Ranking minibinder variants against a four helix bundle protein

The surface this binder covers is a largely helical face of a four helix bundle protein from the PVC group, where leucine and valine side chains lie among charged and polar ones. The binder is a 68-residue minibinder that presents its first and third helices to that face. All structures and effects described here come from computational prediction, and none has been measured.

Target sequence: MEEKRHVLSSDSSERIFGKHSGFRKLRAYQLAELCYDFTCRFCELYIPPKDRHHDQMVQAARSGFQNIREGSELSATTKKLELNLTNVARGSLGELHKDYKKYLERKHLPLWETENATLFGEARNLRPESLAEAAGWINRSDRQQSREERAANLGAVLSAQAHYLVEKLLARQAEDFESDGGFSDRLYKARTNHRQNGQNGKGE

Starting binder sequence: QFTEALKEKVIALAYRIVSDLGGVKPKYGKKAQAGLEKYLKENPITSEEDAENLLEYAIYLMNEAKAQ

Folding the sequences together gives this model.
């Protein structure tokens, strides 16, 4: 009977690449990935491929979830790299949010956040868990607003919600450091819970 | 612990961060890529600290170009 639990040195592997699959449980990642799927479909329908805004929005949305995943995959090795990548994701989602608002402005469509509190509230409360759910809400035949207006306002809402969740994720990652002096080796030594270690910061 | 796999991954991340500009701001994307290539020639990546400095520099180049 073969037992390999010691041979696998899961601690060592986990410290280098450990927890890299845990990012799928992060609400920030899940919503950022939905933003990507949504934005790809939005651009496919409403922004011609040669329009620079097409690639700009898709890339901002991709950066939003991809950098969370890659940061989580590095967290067992160095927390500073994780923080930097999460911050890139945060900035990209902020840019995406602004891109949706500028789209509404260019198309002379109302931004619900400032011009229709009832519709803004409806969009904020939707919280779709899939592209199909979002598309269903956009395509309702009993609505007075165009599908374009509904899609762009939902995109603005989703990107803002993702940005907020990523800001909270970043704050939690920073708190895992005992933050005097920021991202120093001191935070590495202060890693608290299950590991110790010996050196590297923690990703949990 | 710094490995060749981590080094290669961080270098690829640095290039990806900078290349995201190329489709949106071609002039500044090319400048940022040239800056990253120069940095890599002058700064061998042999430690975790080197990898962190590389990533921070790539992010700096990206942010500088976006401010243009």
């Amino acid at each position: 009977m073969e037992e390999k639990r010691h041979v696998l040195s899961s601690d060592s592997s986990e410290r280098i690449f450990g927890k890299h699959s845990g990012f799928r449980k992060l609400r920030a990642y899940q919503l950022a990935e939905l933003c990507y799927d949504f934005t790809c479909r939005f651009c496919e329908l409403y922004i011609p491929p040669k329009d620079r805004h097409h690639d700009q929005m898709v890339q901002a949305a991709r950066s939003g979830f991809q950098n969370i995943r890659e940061g989580s995959e590095l967290s067992a090795t160095t927390k500073k790299l994780e923080l930097n990548l999460t911050n890139v994701a945060r900035g990209s989602l902020g840019e995406l949010h602004k891109d949706y608002k500028k789209y509404l402005e260019r198309k002379h469509l109302p931004l619900w956040e400032t011009e229709n509190a009832t519709l803004f509230g409806e969009a904020r409360n939707l919280r779709p868990e899939s592209l199909a759910e979002a598309a269903g809400w956009i395509n309702r035949s009993d609505r007075q607003q165009s599908r374009e207006e509904r899609a762009a306002n939902l995109g603005a809402v989703l990107s803002a919600q993702a940005h907020y969740l990523v800001e909270k994720l970043l704050a939690r990652q920073a708190e895992d450091f005992e933050s005097d002096g920021g991202f120093s080796d001191r935070l590495y030594k202060a890693r608290t819970n299950h590991r110790q270690n010996g050196q590297n910061g923690k990703g949990e | 612990q710094f490995t060749e796999a981590l080094k290669e991954k961080v270098i690829a991340l640095a290039y990806r961060i900078v290349s995201d500009l190329g489709g949106v701001k071609p002039k500044y994307g090319k400048k940022a890529q040239a800056g990253l290539e120069k940095y890599l020639k002058e700064n061998p990546i042999t430690s975790e600290e080197d990898a962190e400095n590389l990533l921070e520099y790539a992010i700096y180049l990206m942010n500088e170009a976006k401010a243009q």

Each design carries one binder mutation and is compared with the baseline, meaning the best design up to that point.

The first mutation is p.Ile59Val, in helix 3, where the isoleucine rests against the target's Asn84 and Val88. It is expected to weaken binding, so Ile59 stays. The model cannot place this variant reliably, which leaves no new contacts to inspect. Valine keeps the branched shape but is one carbon shorter, and it may fall short of Val88.

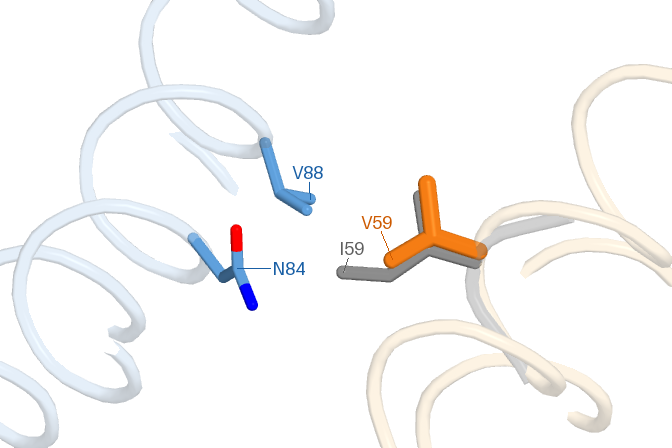
p.Ile59Val laid onto the baseline's pose, with the old side chain in gray, the new one in orange, and target residues Asn84 and Val88 in blue. Each close-up shows one of several predicted models, with close polar atoms joined by dashes; some don't hold up in repeat predictions, and the text doesn't count them.

In helix 1, p.Leu13Gly removes a side chain that only grazes the target's Glu70, Leu74 and Leu85. In this mutant, predicted binding is greatly diminished, and the baseline stands. No dependable bound arrangement emerges. Glycine offers no side chain to bury and tends to destabilize helices, and either could account for the loss.

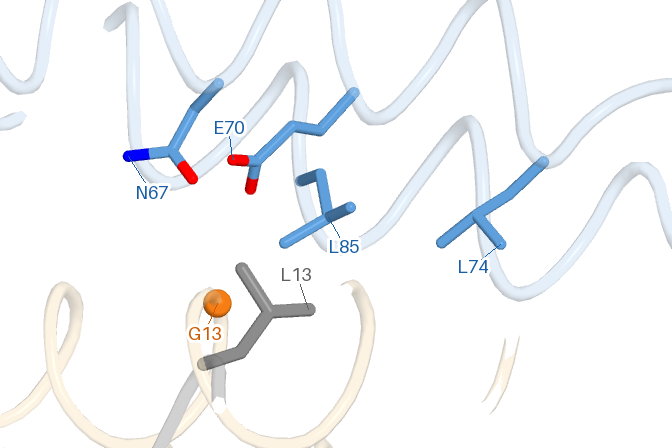
p.Leu13Gly with target residues Asn67, Glu70, Leu74 and Leu85.

The mutation p.Glu56Tyr replaces a helix 3 glutamate that forms a salt bridge with the target's Lys80. According to the structural model, it decreases binding, so Glu56 is retained. The variant's position on the target is uncertain, but a neutral aromatic ring cannot make that charge pair, which is a plausible cause.

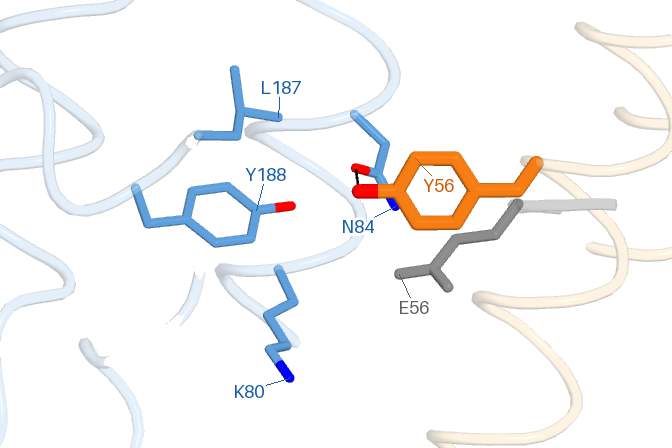
p.Glu56Tyr with target residues Lys80, Asn84, Leu187 and Tyr188.

In the loop after helix 1, p.Asp20Thr changes an aspartate that lies against the target's Gln59 and hydrogen bonds to it. With threonine in place, predicted binding falls, and the mutation is set aside. The model gives no trustworthy placement. Threonine can hydrogen bond too, but its hydroxyl may not reach as far as the carboxylate, or its branching may suit the loop less well.

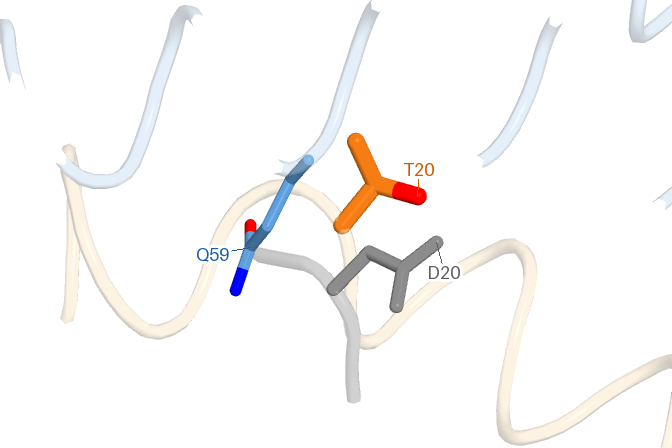
p.Asp20Thr with target residue Gln59.

Next, p.Lys9Glu reverses the charge of a helix 1 lysine that leans on the target's Leu74. From what the model says, this likely diminishes binding severely, so Lys9 remains. The complex is too uncertain to read contacts from. The target's Glu70 and Glu73 are nearby, however, and would probably repel another acid.

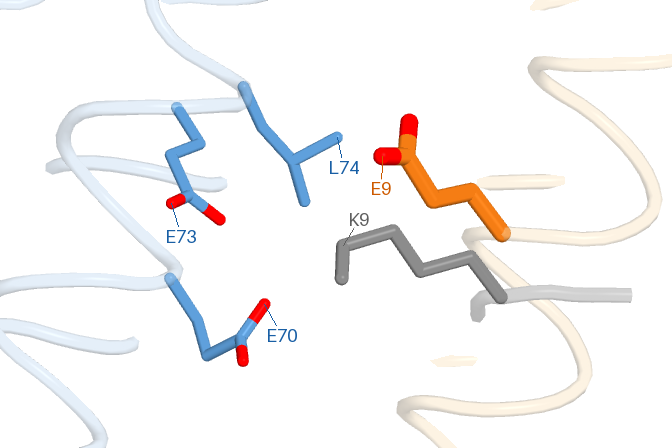
p.Lys9Glu with target residues Glu70, Glu73 and Leu74.

At the same position, p.Lys9Arg swaps the lysine beside the target's Leu74 for a longer basic residue. Per the model, it probably leaves recognition of the target intact, and the baseline keeps lysine. The binder shifts, with Arg9 touching the target's Leu74 and Glu73 and forming a salt bridge to the latter. Either positive side chain appears to suit this acidic neighborhood.

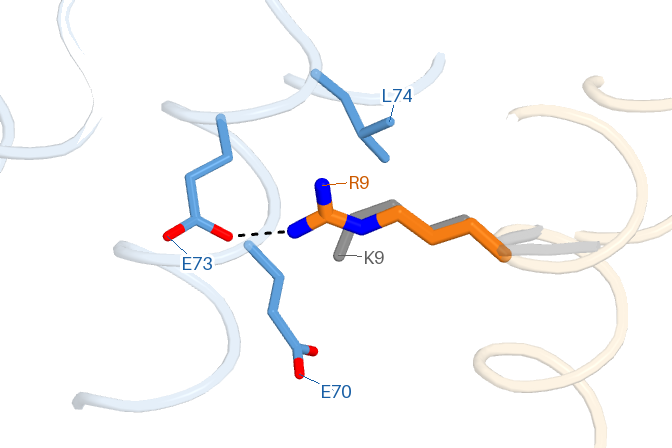
p.Lys9Arg, with the old binder laid onto the new pose, beside target residues Glu70, Glu73 and Leu74.

The mutation p.Leu13Ile puts an isomer in place of the leucine that brushes the target's Glu70, Leu74 and Leu85. It is expected to improve binding, and this design becomes the baseline. Ile13 now sits against Glu70 and Leu85, while the binder moves and its Asp20 loses contact with the target's Gln59, hydrogen bond included. Branching closer to the backbone may put the hydrophobic bulk where this surface can use it.

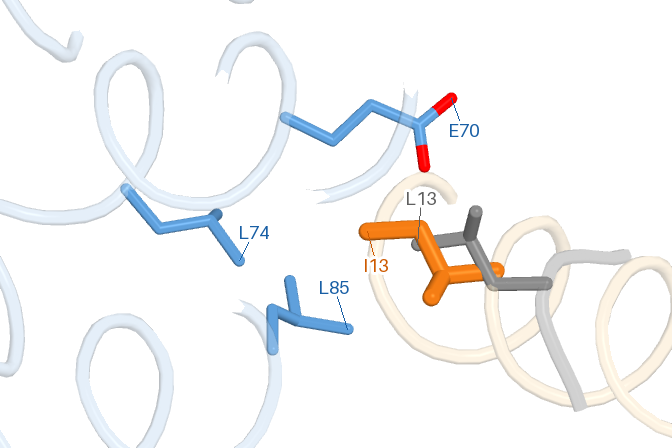
p.Leu13Ile with target residues Glu70, Leu74 and Leu85.

Near the start of helix 3, p.Glu48Ile replaces a glutamate that contacts the target's Thr77. This mutant shows enhanced binding in the model, so Ile48 joins Ile13 in the baseline. The new side chain rests on Thr78, in a target loop. A compact nonpolar residue can meet a threonine's methyl group without the cost of stripping water from a charge, which may explain the gain.

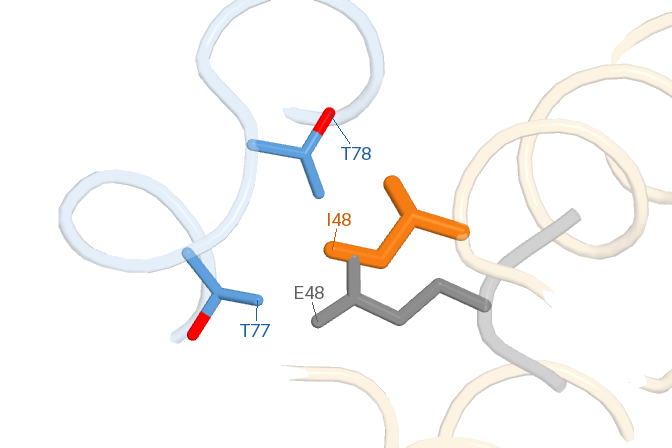
p.Glu48Ile with target residues Thr77 and Thr78.

Back in helix 1, p.Arg16Ala truncates an arginine that lies along the target's Gln66, hydrogen bonds to Asn67 and forms a salt bridge with Glu70. According to the structural model, the mutation decreases binding, and Arg16 is kept. The binder shifts, and Ala16 makes no consistent contact with the target. A methyl group presumably has neither the reach nor the polarity for this patch.

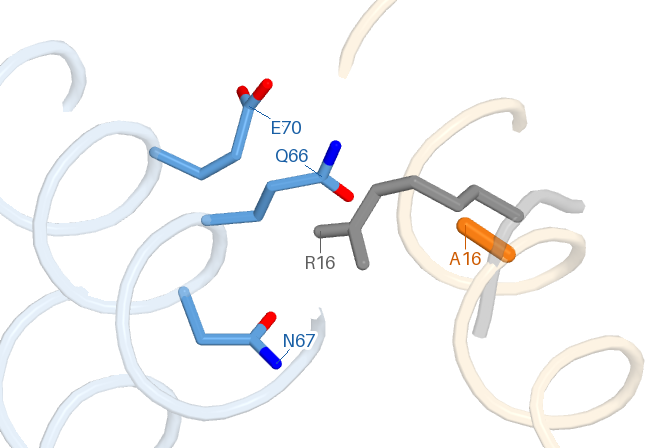
p.Arg16Ala with target residues Gln66, Asn67 and Glu70.

The mutation p.Leu55Ile alters a helix 3 leucine nestled against the target's Leu81 and Leu85. With it in place, computed binding stays about level, and the baseline is unchanged. Ile55 holds on to Leu81 alone. As the binder moves, its Leu6 leaves the target's Thr77 and its Met62 leaves the target's Val88. The contacts do not explain why these losses cost so little.

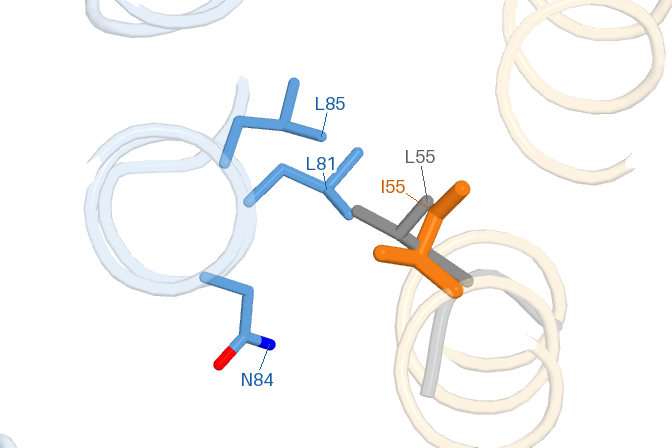
p.Leu55Ile with target residues Leu81, Asn84 and Leu85.

With p.Ile48Tyr, an aromatic ring replaces the helix 3 isoleucine that sits on the target's Thr78. From what the model says, this likely diminishes binding by a wide margin, so Ile48 stays. Tyr48 contacts the target's Thr77 instead, and the binder is repositioned. The ring may be too bulky to fit beside the threonines without disturbing the rest of the interface.

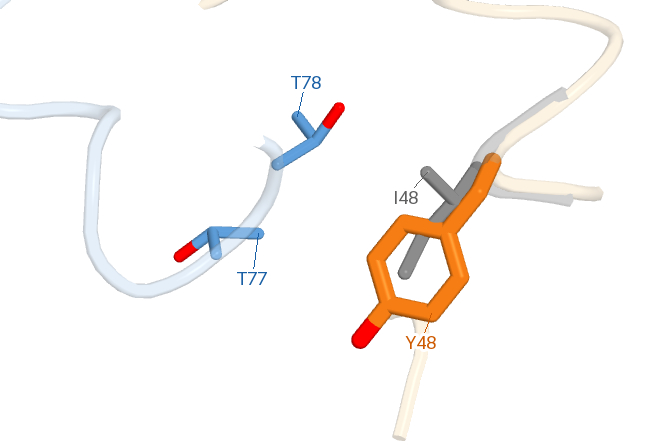
p.Ile48Tyr with target residues Thr77 and Thr78.

The mutation p.Ile13Thr puts a smaller, polar residue in helix 1 where isoleucine meets the target's Glu70 and Leu85. Per the model, it probably impairs recognition of the target, and it is not carried forward. Thr13 still touches Leu85 and now hydrogen bonds to Glu70. Since both residues branch at the beta carbon, the result suggests that nonpolar bulk is worth more here than a hydrogen bond, in keeping with the glycine variant.

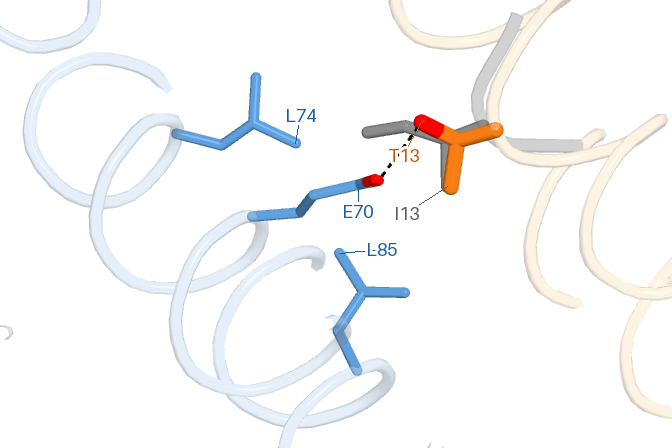
p.Ile13Thr with target residues Glu70, Leu74 and Leu85.

One turn along helix 1, p.Ile17Leu changes a residue in only glancing contact with the target's Leu85. It is expected to improve binding, and Leu17 enters the baseline alongside Ile13 and Ile48. The binder shifts, and the leucine just skims the target's Asn67, Leu85 and Val88. Such light contacts hardly account for the gain, though leucine's shape or its stronger preference for helices may help seat helix 1.

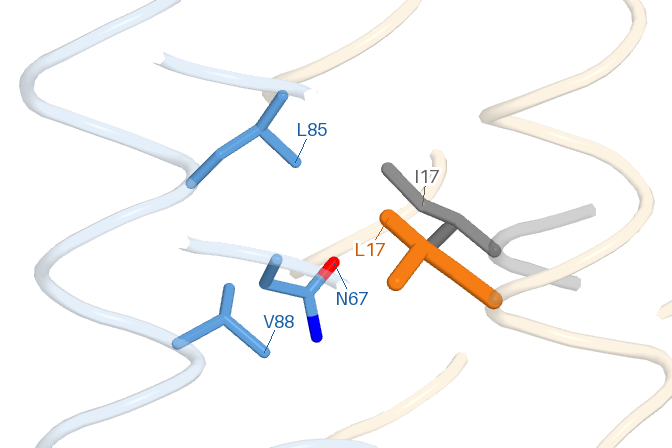
p.Ile17Leu with target residues Asn67, Leu85 and Val88.

On this baseline, p.Leu55Ile comes up again, with the helix 3 leucine still against the target's Leu81 and Leu85. In the mutant, modelled binding is roughly preserved, and Leu55 remains. Ile55 again keeps only Leu81, and the binder's Leu6 again parts from the target's Thr77. This time the shift also brings binder Leu17 onto target Val88 and binder Glu52 onto target Thr78. The position seems to tolerate either isomer.

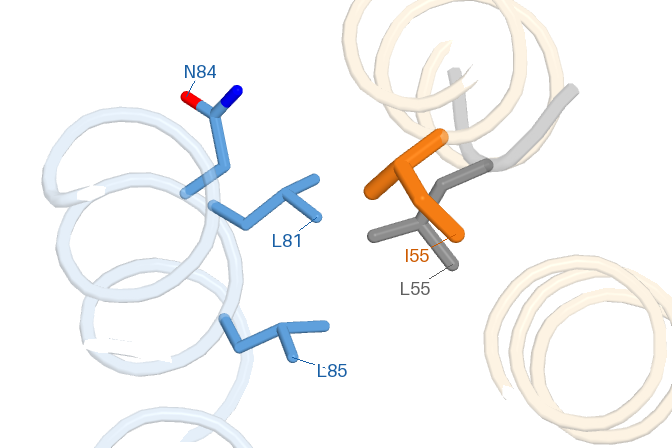
p.Leu55Ile beside target residues Leu81, Asn84 and Leu85.

The mutation p.Glu56Trp places a large aromatic group in helix 3 where glutamate pairs with the target's Lys80. According to the structural model, it sharply decreases binding, so Glu56 is kept. The binder moves, and Trp56 finds no stable partner on the target. Tyrosine and tryptophan both remove the charge, which points to the salt bridge, although their bulk could also contribute.

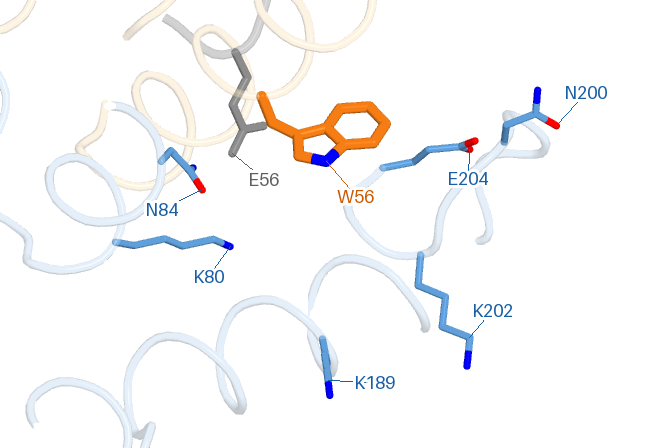
p.Glu56Trp with nearby target residues, including Lys80, Asn84 and Lys189.

In helix 1, p.Lys9Leu replaces a lysine that, in the current baseline, both touches the target's Leu74 and forms a salt bridge with Glu73. With leucine in place, predicted binding falls, and Lys9 stays. The binder shifts, and Leu9 keeps the Leu74 contact without the charge pair. Taken with the arginine and glutamate variants, this suggests that positive charge is preferred here, with neutrality costly and negative charge more so.

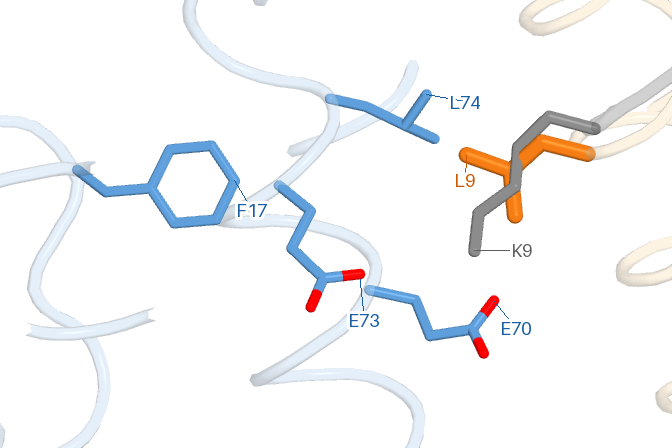
p.Lys9Leu with target residues Phe17, Glu70, Glu73 and Leu74.

In helix 2, p.Gly29Ile adds a side chain at a position with no persistent target contact. From what the model says, it likely enhances binding, and the design becomes the baseline. Ile29 does not engage the target either. The binder shifts, its Asp20 gives up a hydrogen bond and packing that had re-formed with the target's Gln59, and its Val24 leaves the target's Gln56. These contacts do not explain the gain, but replacing a helical glycine may steady the binder's own fold.

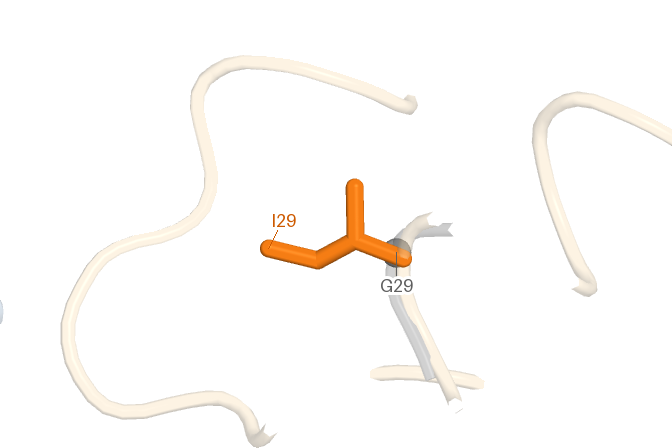
p.Gly29Ile, with no target residue close enough to be drawn.

The best design overall is p.Leu13Ile + p.Ile17Leu + p.Gly29Ile + p.Glu48Ile. It is predicted to bind far better than the starting design, and its interface is modelled with confidence.

Final binder sequence: QFTEALKEKVIAIAYRLVSDLGGVKPKYIKKAQAGLEKYLKENPITSIEDAENLLEYAIYLMNEAKAQ

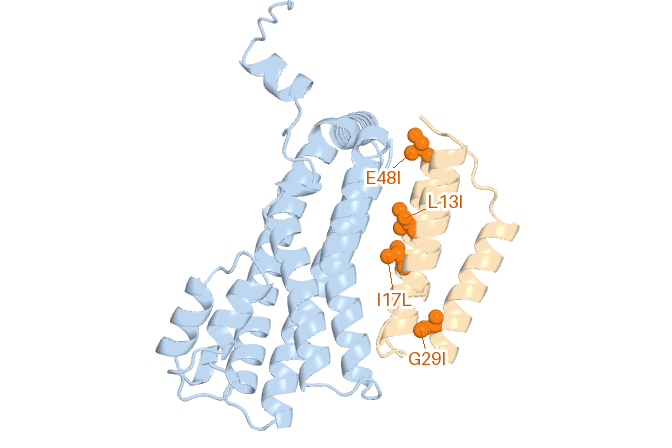
The whole final complex, with the target in pale blue, the binder in pale orange, and side chains that differ from the start as orange spheres.

The predictions favor a binder that covers the target's nonpolar strip with aliphatic side chains. On helix 1, Ile13 meets the target's Glu70 and Leu85, and Leu6 meets Thr77. On helix 3, Ile48 covers the target's Thr77 and Thr78, Leu55 covers Leu81 and Leu85, and Ile59 and Met62 converge on Val88. Isoleucine serves about equally well at binder position 55. Leucine at 17 and isoleucine at 29 are also favored, despite little or no direct contact.

Around that strip, the predictions favor complementary charges: lysine or arginine at binder position 9 for the target's Glu73, arginine at 16 for Asn67 and Glu70, and glutamate at 56 for Lys80. The binder's Glu52 hydrogen bonds to the target's Thr78 and lies against Lys80 and Leu81, though like Leu6 and Met62 it is never varied. The binder changes to avoid, going by the model, are aromatic rings at 48 or 56, an acidic or neutral residue at 9, truncation at 16, glycine or threonine at 13, and, at least in the starting design, valine at 59 or threonine at 20.